The target is a bacterial protein containing an Activator of Hsp90 ATPase homologue 1/2-like C-terminal domain. Its binding site combines a hydrophobic helical surface with a lysine-rich helix and neighboring loops. The binder is an antibody Fv, numbered sequentially along each chain. All structures and binding outcomes here are computed, and none is confirmed by measurement.

Target sequence: MTATSADAAMIADRAIYEVFIEAPIHTVWDTLVKTDEALPFFFGAVCDTVDGLKPGKPMRMITPNRKFASVVGEVLEFSPPHRYAHTLKFTQYEDAPCTVIYELAEIDGGTRFRLITENVPAGTKTEKSMVPGGKFITENLKALVETGKPRFSGRMVMMLGPVMALFTPAQCRLDHWPLVEPTLEMPTPEKETPHG

Starting design: VH: QVQLVQSGAEVKKPGSSVKVSCKASGYTFIMSSINWVRQAPGQGLEWMGRISPLFDYTDYNGKFKGRVTITADKSTSTAYMELSSLRSEDTAVYYCARDYLWSWYLDYWGQGTLVTVSS VL: DIVMTQTPLSLPVTPGEPASISCRSSKSLRISKGKYALYWYLQKPGQSPQLLIYQASKRASGVPDRFSGSGSGTDFTLKISRVEAEDVGVYYCAQSLGLTDTFGGGTKVEIK

A model of the two together, with the target as the first chain:
């Protein structure tokens, strides 16, 4: 019996964060899925991949100095310019991963952007982080696309990133979270992320 | 020196609202969240919610069913907590407290504001 | 909400003797290896609460080393190795893991 099996069975309600972005869908999409540069709407992190965002392939969100990973995950769906989904695990927590889904639709005058969270473990630091995170991402993406600049919060996170890195736990070091491409012998969840 | 200075005691009638202020000094206001915690006479501590001024984000204890509104004014380094539809059981000392650098623990507390709800 | 249960509710002590306060949570407070979302506060008579211990075991700045915190999972303990007169007050454990922060019911430490 694992120590957290009963706790791991509790899942938070599905959440949706929605904004309307006055820009073409491809402009919003291209901004959302950029790799190898800092994303103000994703807390100043860089989306790092081996070979691009592809279903079944790993991704991680890393600091620009490439010393830490804050998020690790696997791409579940990637259907430009409408839908992108990946798993999300915060490297500083021992919580089960959750799912993040981005949905884009063209509507009159722009793009409806939705960030959807699913399978968030209830009563965890992950849940506590996902709620403000969803708001931060959607509002800063909207501002960045519409004006060329993130909101004040995104600008401050970009400026403060190097200072905040001094407080980043050692368990988040990049070398602890390698990008592991799918193989015929994938690591089992029971060895790295036990299930109840 | 870090200080959180709260507005003075208030006496209110049931059904009215109260707005308590918390002025911060001695640190960079946007580098922390301000939390509100109350303590009814002879009782323990009850967390009401928090605001992160940098992220313009608020977080509430659902027990209050939307009766609590927490705001902040970055230009004056002041947080506010408004509790509406007051009841006699809302009589308490209301504290503001800081969690610096989003540490999730409350390292400095205001002096408290007694709110008395009576007819 | 995560329920925090403190024992004892009242703890009369003689100065110089040790004291021990227990806190139990309804859910594991583990964040990661060695890190717990568990905190201890002291409210001295007539004062606002003050932070004593964070992350279950780390002393806040200015807190004497006679205070120590320990525990893991759902069971946590605050110990005072030698109680002094200035240590009287109500001790609260608290958690910040869930969406709603919650406190234990308090343990009143007083000189007998």
């Amino acid at each position: 019996m694992t120590a957290t099996s009963a706790d791991a069975a509790m899942i938070a309600d599905r959440a949706i964060y929605e904004v309307f972005i006055e820009a073409p869908i491809h402009t919003v999409w291209d901004t959302l899925v950029k790799t190898d540069e800092a994303l103000p709407f994703f807390f100043g992190a860089v989306c790092d991949t081996v070979d691009g965002l592809k279903p079944g392939k790993p991704m991680r969100m890393i600091t620009p100095n490439r010393k830490f990973a804050s998020v690790v995950g696997e791409v579940l769906e990637f259907s430009p310019p409408h839908r992108y989904a990946h798993t999300l695990k915060f490297t500083q927590y021992e919580d089960a991963p959750c799912t993040v889904i981005y949905e884009l639709a063209e509507i009159d005058g722009g793009t409806r952007f939705r960030l959807i969270t699913e399978n968030v473990p209830a009563g965890t630091k992950t849940e506590k982080s996902m709620v403000p995170g969803g708001k931060f991402i959607t509002e800063n993406l909207k501002a960045l696309v519409e004006t060329g600049k993130p909101r004040f919060s995104g600008r401050m996170v970009m400026m403060l990133g190097p200072v905040m890195a001094l407080f980043t736990p050692a368990q988040c070091r990049l070398d602890h979270w390698p990008l592991v491409e799918p193989t015929l012998e994938m690591p089992t969840p029971e060895k790295e992320t036990p299930h109840g | 020196q870090v200080q959180l200075v709260q507005s003075g005691a208030e006496v209110k009638k049931p059904g009215s609202s109260v707005k308590v202020s918390c002025k911060a000094s001695g640190y960079t206001f946007i580098m922390s969240s301000i939390n509100w915690v109350r303590q009814a006479p002879g009782q323990g501590l009850e967390w009401m919610g928090r605001i992160s001024p940098l992220f313009d984000y608020t977080d509430y204890n659902g027990k209050f069913k939307g009766r609590v509104t927490i705001t902040a004014d970055k230009s004056t380094s002041t947080a506010y907590m408004e509790l509406s539809s007051l009841r006699s059981e809302d009589t308490a000392v209301y504290y503001c407290a800081r969690d610096y650098l989003w540490s999730w623990y409350l390292d400095y507390w205001g002096q408290g504001t007694l709110v008395t709800v009576s007819s | 909400d995560i329920v925090m249960t403190q024992t004892p509710l009242s703890l009369p002590v003689t100065p110089g003797e040790p004291a021990s306060i227990s806190c139990r949570s309804s859910k594991s407070l583990r964040i990661s290896k060695g890190k717990y979302a568990l905190y201890w506060y002291l409210q001295k008579p007539g004062q606002s609460p003050q932070l004593l211990i964070y992350q279950a075991s780390k002393r806040a700045s200015g807190v004497p080393d006679r205070f120590s915190g320990s525990g893991s999972g759902t069971d946590f303990t605050l110990k005072i190795s030698r109680v002094e007169a200035e240590d009287v007050g109500v001790y609260y454990c608290a958690q910040s893991l869930g969406l709603t922060d919650t406190f234990g019911g308090g343990t009143k430490v007083e000189i007998k």

In the starting model, VH covers mainly the hydrophobic surface, including Phe136, Met156 and Phe167, while VL meets Tyr93, Glu94, Lys125 and Lys128. Each trial modifies the reference, the best design so far.

In trial 1, with VL I31Y/D101N in place, predicted binding is stronger than for the starting design. Tyr31 in CDR-L1 keeps the isoleucine's packing on target Tyr93 and Lys125 and its backbone hydrogen bond with Glu94. In CDR-L3, Asn101 replaces a salt bridge to target Lys128 with a hydrogen bond, and Lys128 is no longer beside the like-charged VH Arg50 or packed against VH Trp104. A broader aromatic surface or reduced repulsion could explain the gain. Both changes are carried forward.

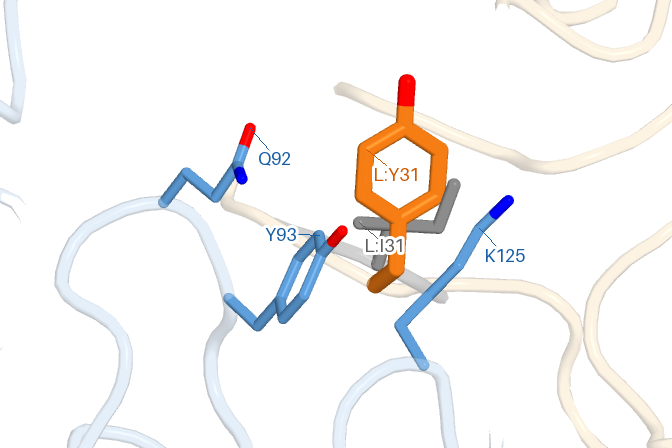
VL I31Y is shown with target Gln92, Tyr93 and Lys125, with the old side chain gray, the new one orange and the target blue. Dashes in these pictures mark polar contacts in a single prediction; only those that persist from model to model count as bonds in the text.

In trial 2, VH L101P/VL A37L seems to strongly disfavor the modelled complex relative to the reference, and no reliable pose emerges. VH Leu101 in CDR-H3 had packed on target Phe167, while VL Ala37 in CDR-L1 only grazed Lys125. Proline may shorten the reach of CDR-H3, and leucine may crowd the base of CDR-L1. Neither is kept.

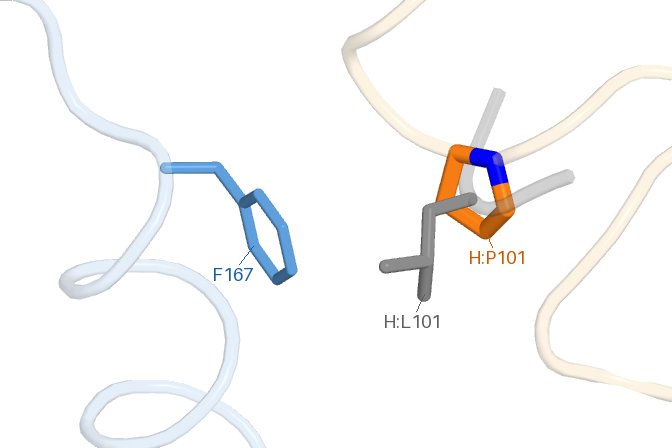
VH L101P is shown with target Phe167, with the variant laid onto the earlier design's pose.

In trial 3, VH Y57I/VL S96E is predicted to weaken binding greatly, leaving the pose unresolved. VH Tyr57 in CDR-H2 had rested on target Val131 and Pro132, a surface suited to a flat ring. VL Ser96 in CDR-L3 had hydrogen bonded to Lys125 and Lys128. Glutamate complements their charge but may be too long here. The reference stands.

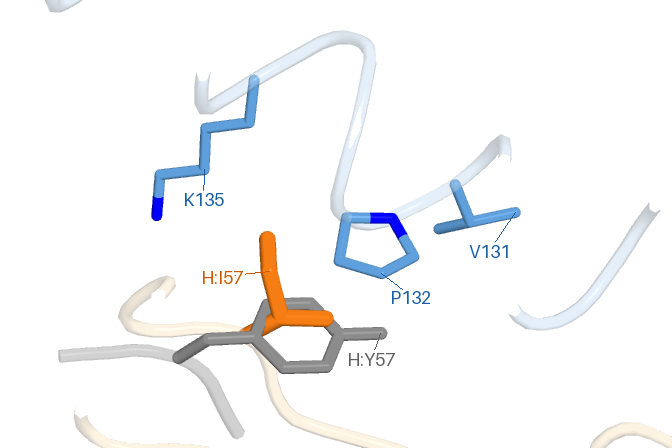
VH Y57I is shown with target Val131, Pro132 and Lys135.

In trial 4, the computed ranking places VL A37V/G98S far below the reference, with no dependable pose. VL Gly98 had made a backbone hydrogen bond to target Lys128, possibly in a conformation that favors glycine. This is also a second setback involving a larger residue at VL 37, so space there may be limited. Both changes are discarded.

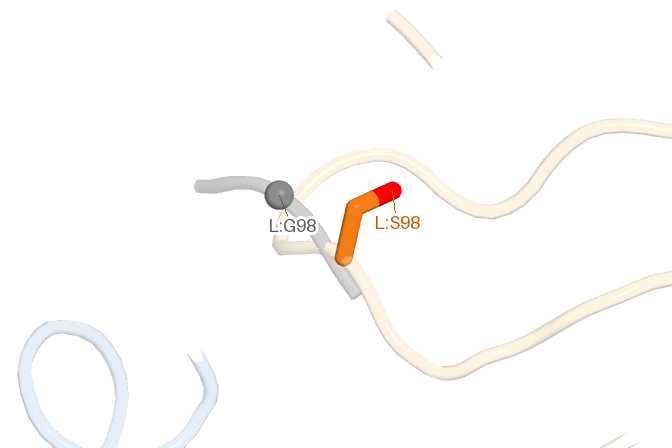
VL G98S is shown, with no target residue close enough to be drawn.

In trial 5, with VH S103L and VL S28G/S96D/N101D in place, predicted binding is stronger than for the reference. VH Leu103 packs on target Phe167, where serine made no lasting contact. VL Asp96 keeps the backbone hydrogen bonds to Lys125 and Lys128 and adds a salt bridge to Lys125, so an acid shorter than glutamate can fit. VL Asp101 restores its bridge to Lys128, although VH Arg50 again lies near that lysine. VL 28 remains away from the target, while VH Leu54 gains packing on Val157 and VL Lys27 on Gly123. Added hydrophobic contact and charge pairing plausibly share the credit, and this variant becomes the reference.

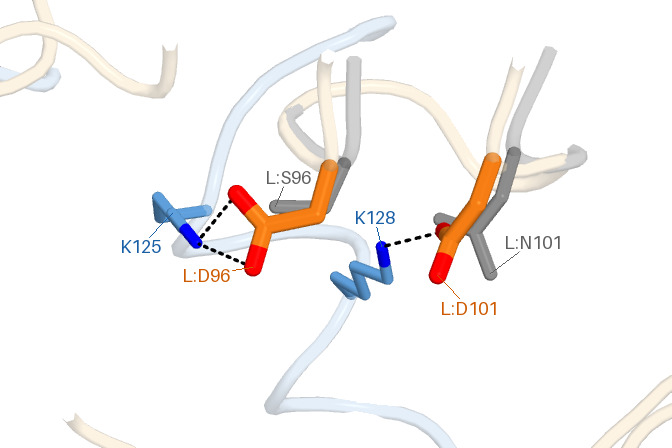
VL S96D/N101D is shown with target Lys125 and Lys128.

In trial 6, VL D96Y/L99K seems to strongly disfavor the modelled complex, and no convincing pose is found. Tyrosine removes the acid paired with target Lys125 and adds bulk. Lysine replaces a leucine that packed on Glu127 and Lys128. Together they make CDR-L3 more positive opposite two lysines, which may be costly. Neither is retained.

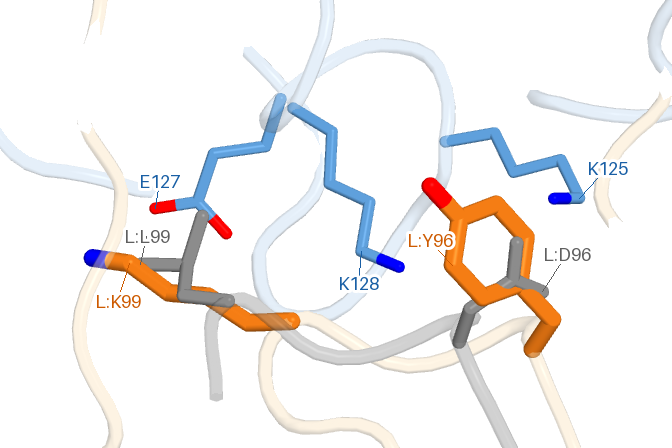
VL D96Y/L99K is shown with target Lys125, Glu127 and Lys128.

In trial 7, VH L54V/VL Y54F is predicted to weaken binding. VH Leu54 in CDR-H2 had reached target Met156, Val157 and Met164, whereas the shorter valine only brushes Ser153. The VL framework change gives up a marginal contact with His195. Lost hydrophobic packing is the likelier cause, and the reference is unchanged.

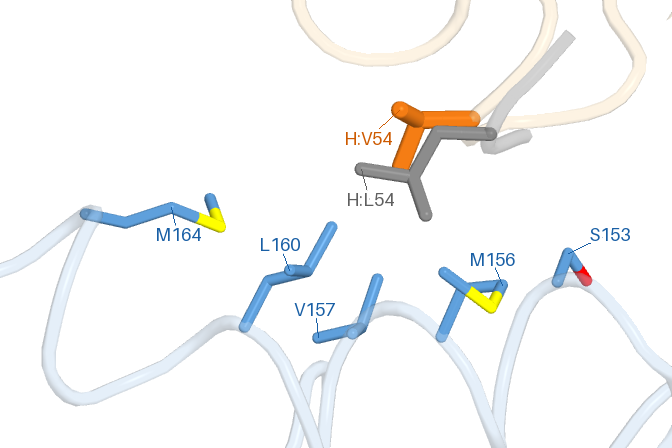
VH L54V is shown with target Ser153, Met156, Val157, Leu160 and Met164.

In trial 8, the computed ranking places VH L101P/VL Y31F below the reference. VL Phe31 preserves the tyrosine's contacts, but VH Pro101 loses hold of target Phe167. The packing gained on Val157 and Gly123 also disappears. Proline is the more evident suspect, although this milder drop suggests that it does not explain all of trial 2. Both changes are dropped.

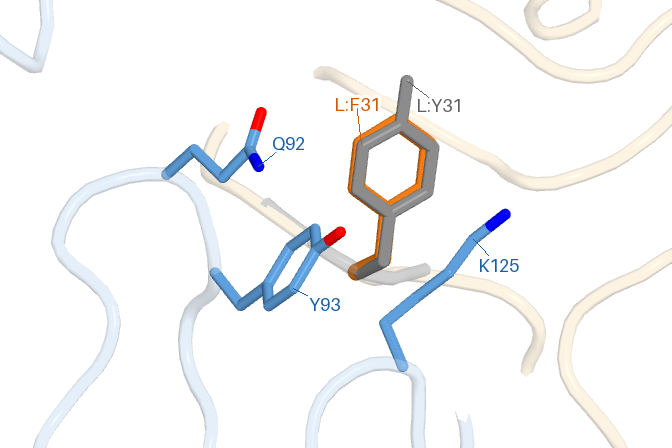
VL Y31F is shown with target Gln92, Tyr93 and Lys125.

In trial 9, with VH T28I/VL L99R in place, predicted binding is stronger than for the reference. VH 28 in CDR-H1 has no persistent target contact before or after. VL Arg99 keeps the packing on target Glu127 and Lys128 and extends to Val131, apparently through its length, since it forms no salt bridge. Positive charge at VL 99 is therefore tolerable, at least with Asp96 present. VL Asp96 gains a bridge to Lys128, VL Arg30 packs on Glu94, and VL Ser32 hydrogen bonds to the Gln92 backbone, while packing on Gly123, Thr124 and Val157 fades. Both changes enter the reference.

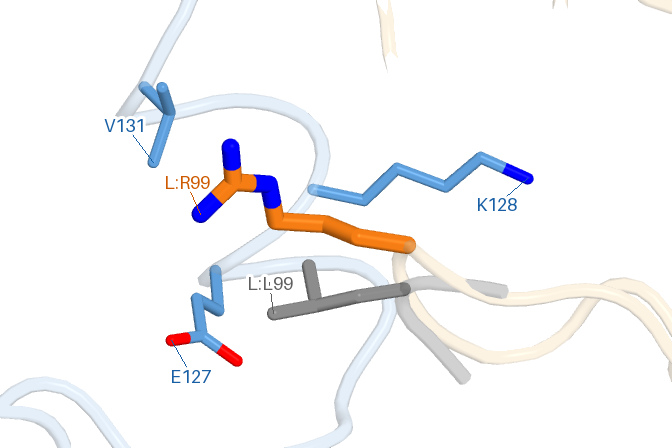
VL L99R is shown with target Glu127, Lys128 and Val131.

In trial 10, VH L101F/VL L97F seems to disfavor the modelled complex relative to the reference. VL Phe97 makes a backbone hydrogen bond with target Lys125, where leucine had only glancing contacts. VH Phe101, however, loses Phe167, which VH Trp102 now touches. As neither proline nor phenylalanine maintains that contact, leucine's shape may matter more than hydrophobicity alone. Neither change is kept.

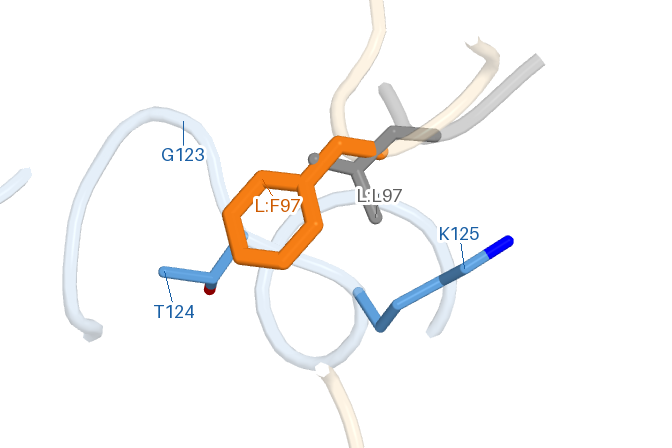
VL L97F is shown with target Gly123, Thr124 and Lys125.

In trial 11, VL K27T/S32Y/L97M/R99N is predicted to weaken binding greatly. VL Thr27 loses the lysine's hydrogen bonds to the backbone of target Ala122 and Gly123. VL Tyr32 trades hydrogen bonds with Gln92 and Gln171 for packing on these residues, Tyr93 and Glu94. VL Met97 packs on Lys125, but Asn99 scarcely reaches Glu127 and Lys128. The bridge to Lys128 passes from VL Asp96 to Asp101, and VL Arg30 loses its packing on Glu94. The new packing apparently cannot offset these losses, and the reference stands.

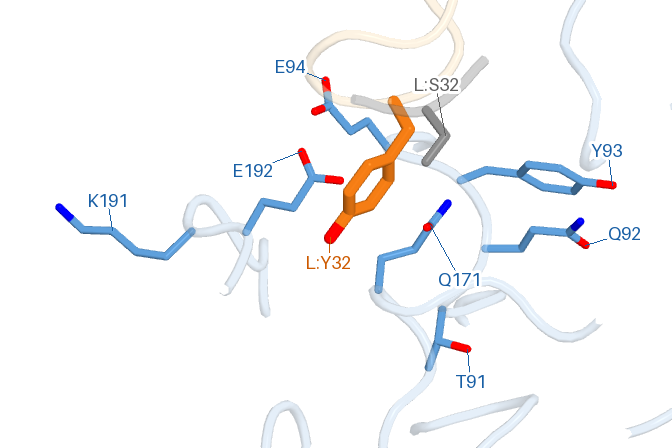
VL S32Y is shown with nearby target residues, including Gln92, Tyr93, Glu94 and Gln171.

In trial 12, the computed ranking places VH L103F with VL Y31K/D96G/R99N far below the reference, without a trustworthy pose. VL Gly96 cannot form salt bridges, VL Lys31 puts positive charge beside target Lys125, and VL Asn99 shortens the side chain that reached Val131. VH Phe103 alters the contact with Phe167. Any of these could contribute, and none is adopted.

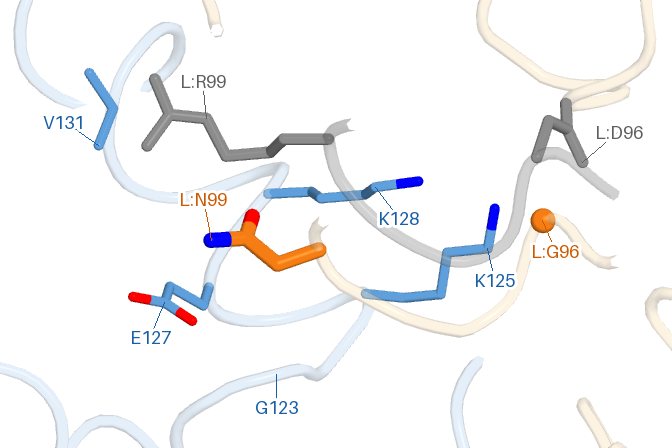
VL D96G/R99N is shown with target Gly123, Lys125, Glu127, Lys128 and Val131.

In trial 13, with VH I30V/Y57Q/L103Y and VL R99N in place, predicted binding is far weaker than for the reference, and the pose is undetermined. VH Ile30 had packed on target Phe152 and Met156, and VH Leu103 on Phe167. Replacing both VH Tyr57 and VL Arg99 may also uncover Val131. Asn99 recurs in three poor variants, though never alone. The set is rejected.

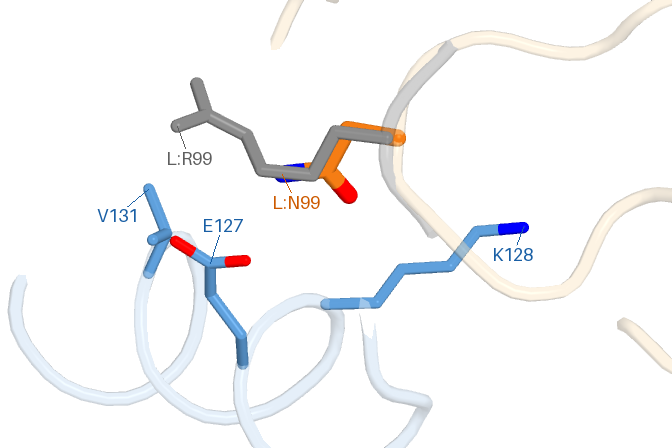
VL R99N is shown with target Glu127, Lys128 and Val131, with the variant laid onto the earlier design's pose.

In trial 14, VH L54P/Y57F with VL R30S/Y31A seems to strongly disfavor the modelled complex, yielding no credible pose. VL Ser30 cannot keep the salt bridge to target Glu94, and VL Ala31 lacks the ring that covered Tyr93 and Lys125. VH Pro54 may distort the loop that meets Ser153 and Met156. These could mask any effect of the conservative VH Y57F, and none is kept.

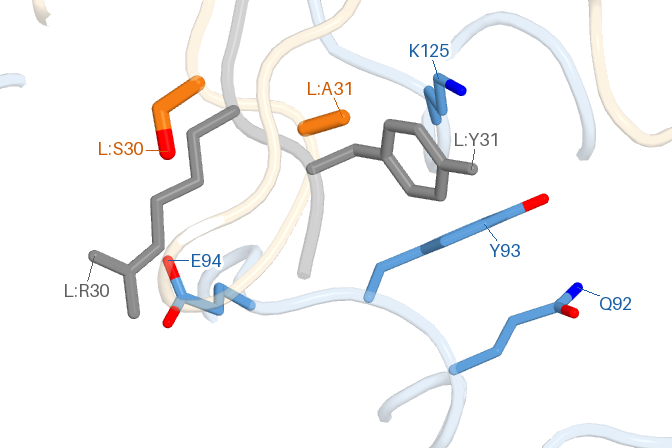
VL R30S/Y31A is shown with target Gln92, Tyr93, Glu94 and Lys125.

The best design is that of trial 9, carrying VH T28I/S103L and VL S28G/I31Y/S96D/L99R. Its interface is modelled with confidence, and its predicted binding is far stronger than that of the starting design.

Final design: VH: QVQLVQSGAEVKKPGSSVKVSCKASGYIFIMSSINWVRQAPGQGLEWMGRISPLFDYTDYNGKFKGRVTITADKSTSTAYMELSSLRSEDTAVYYCARDYLWLWYLDYWGQGTLVTVSS VL: DIVMTQTPLSLPVTPGEPASISCRSSKGLRYSKGKYALYWYLQKPGQSPQLLIYQASKRASGVPDRFSGSGSGTDFTLKISRVEAEDVGVYYCAQDLGRTDTFGGGTKVEIK

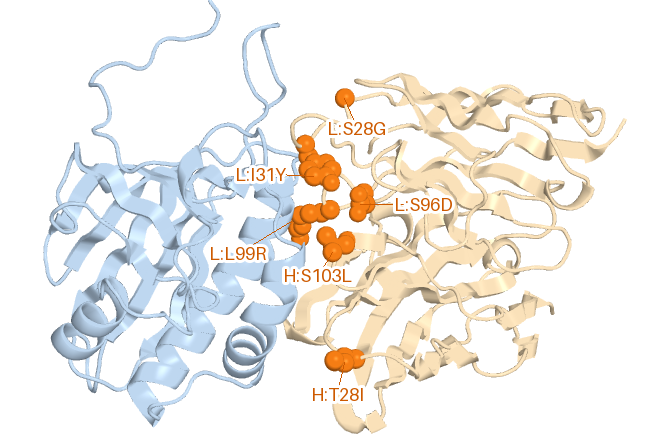
The whole final complex is shown with the target pale blue, the binder pale orange and side chains that differ from the start as orange spheres.

The predictions favor hydrophobic coverage from VH: leucines at 101 and 103 against target Phe167, Ile30 and Leu54 against Met156, and Tyr57 over Val131 and Pro132. The untested VH Met31, Phe55 and Trp102 complete this surface. From VL, they favor a short acid at 96 between target Lys125 and Lys128, a long side chain such as arginine at 99, and an aromatic ring at 31 against Tyr93. VL Lys27, Arg30 and Ser32 supply polar contacts to the target backbone, Glu94 and Gln171. The predictions argue against proline at VH 54 or 101, shortening VH 54 or VL 99, enlarging VL 37 or 98, and removing the acid at VL 96. Because every trial combines changes, these preferences for individual positions remain inferences.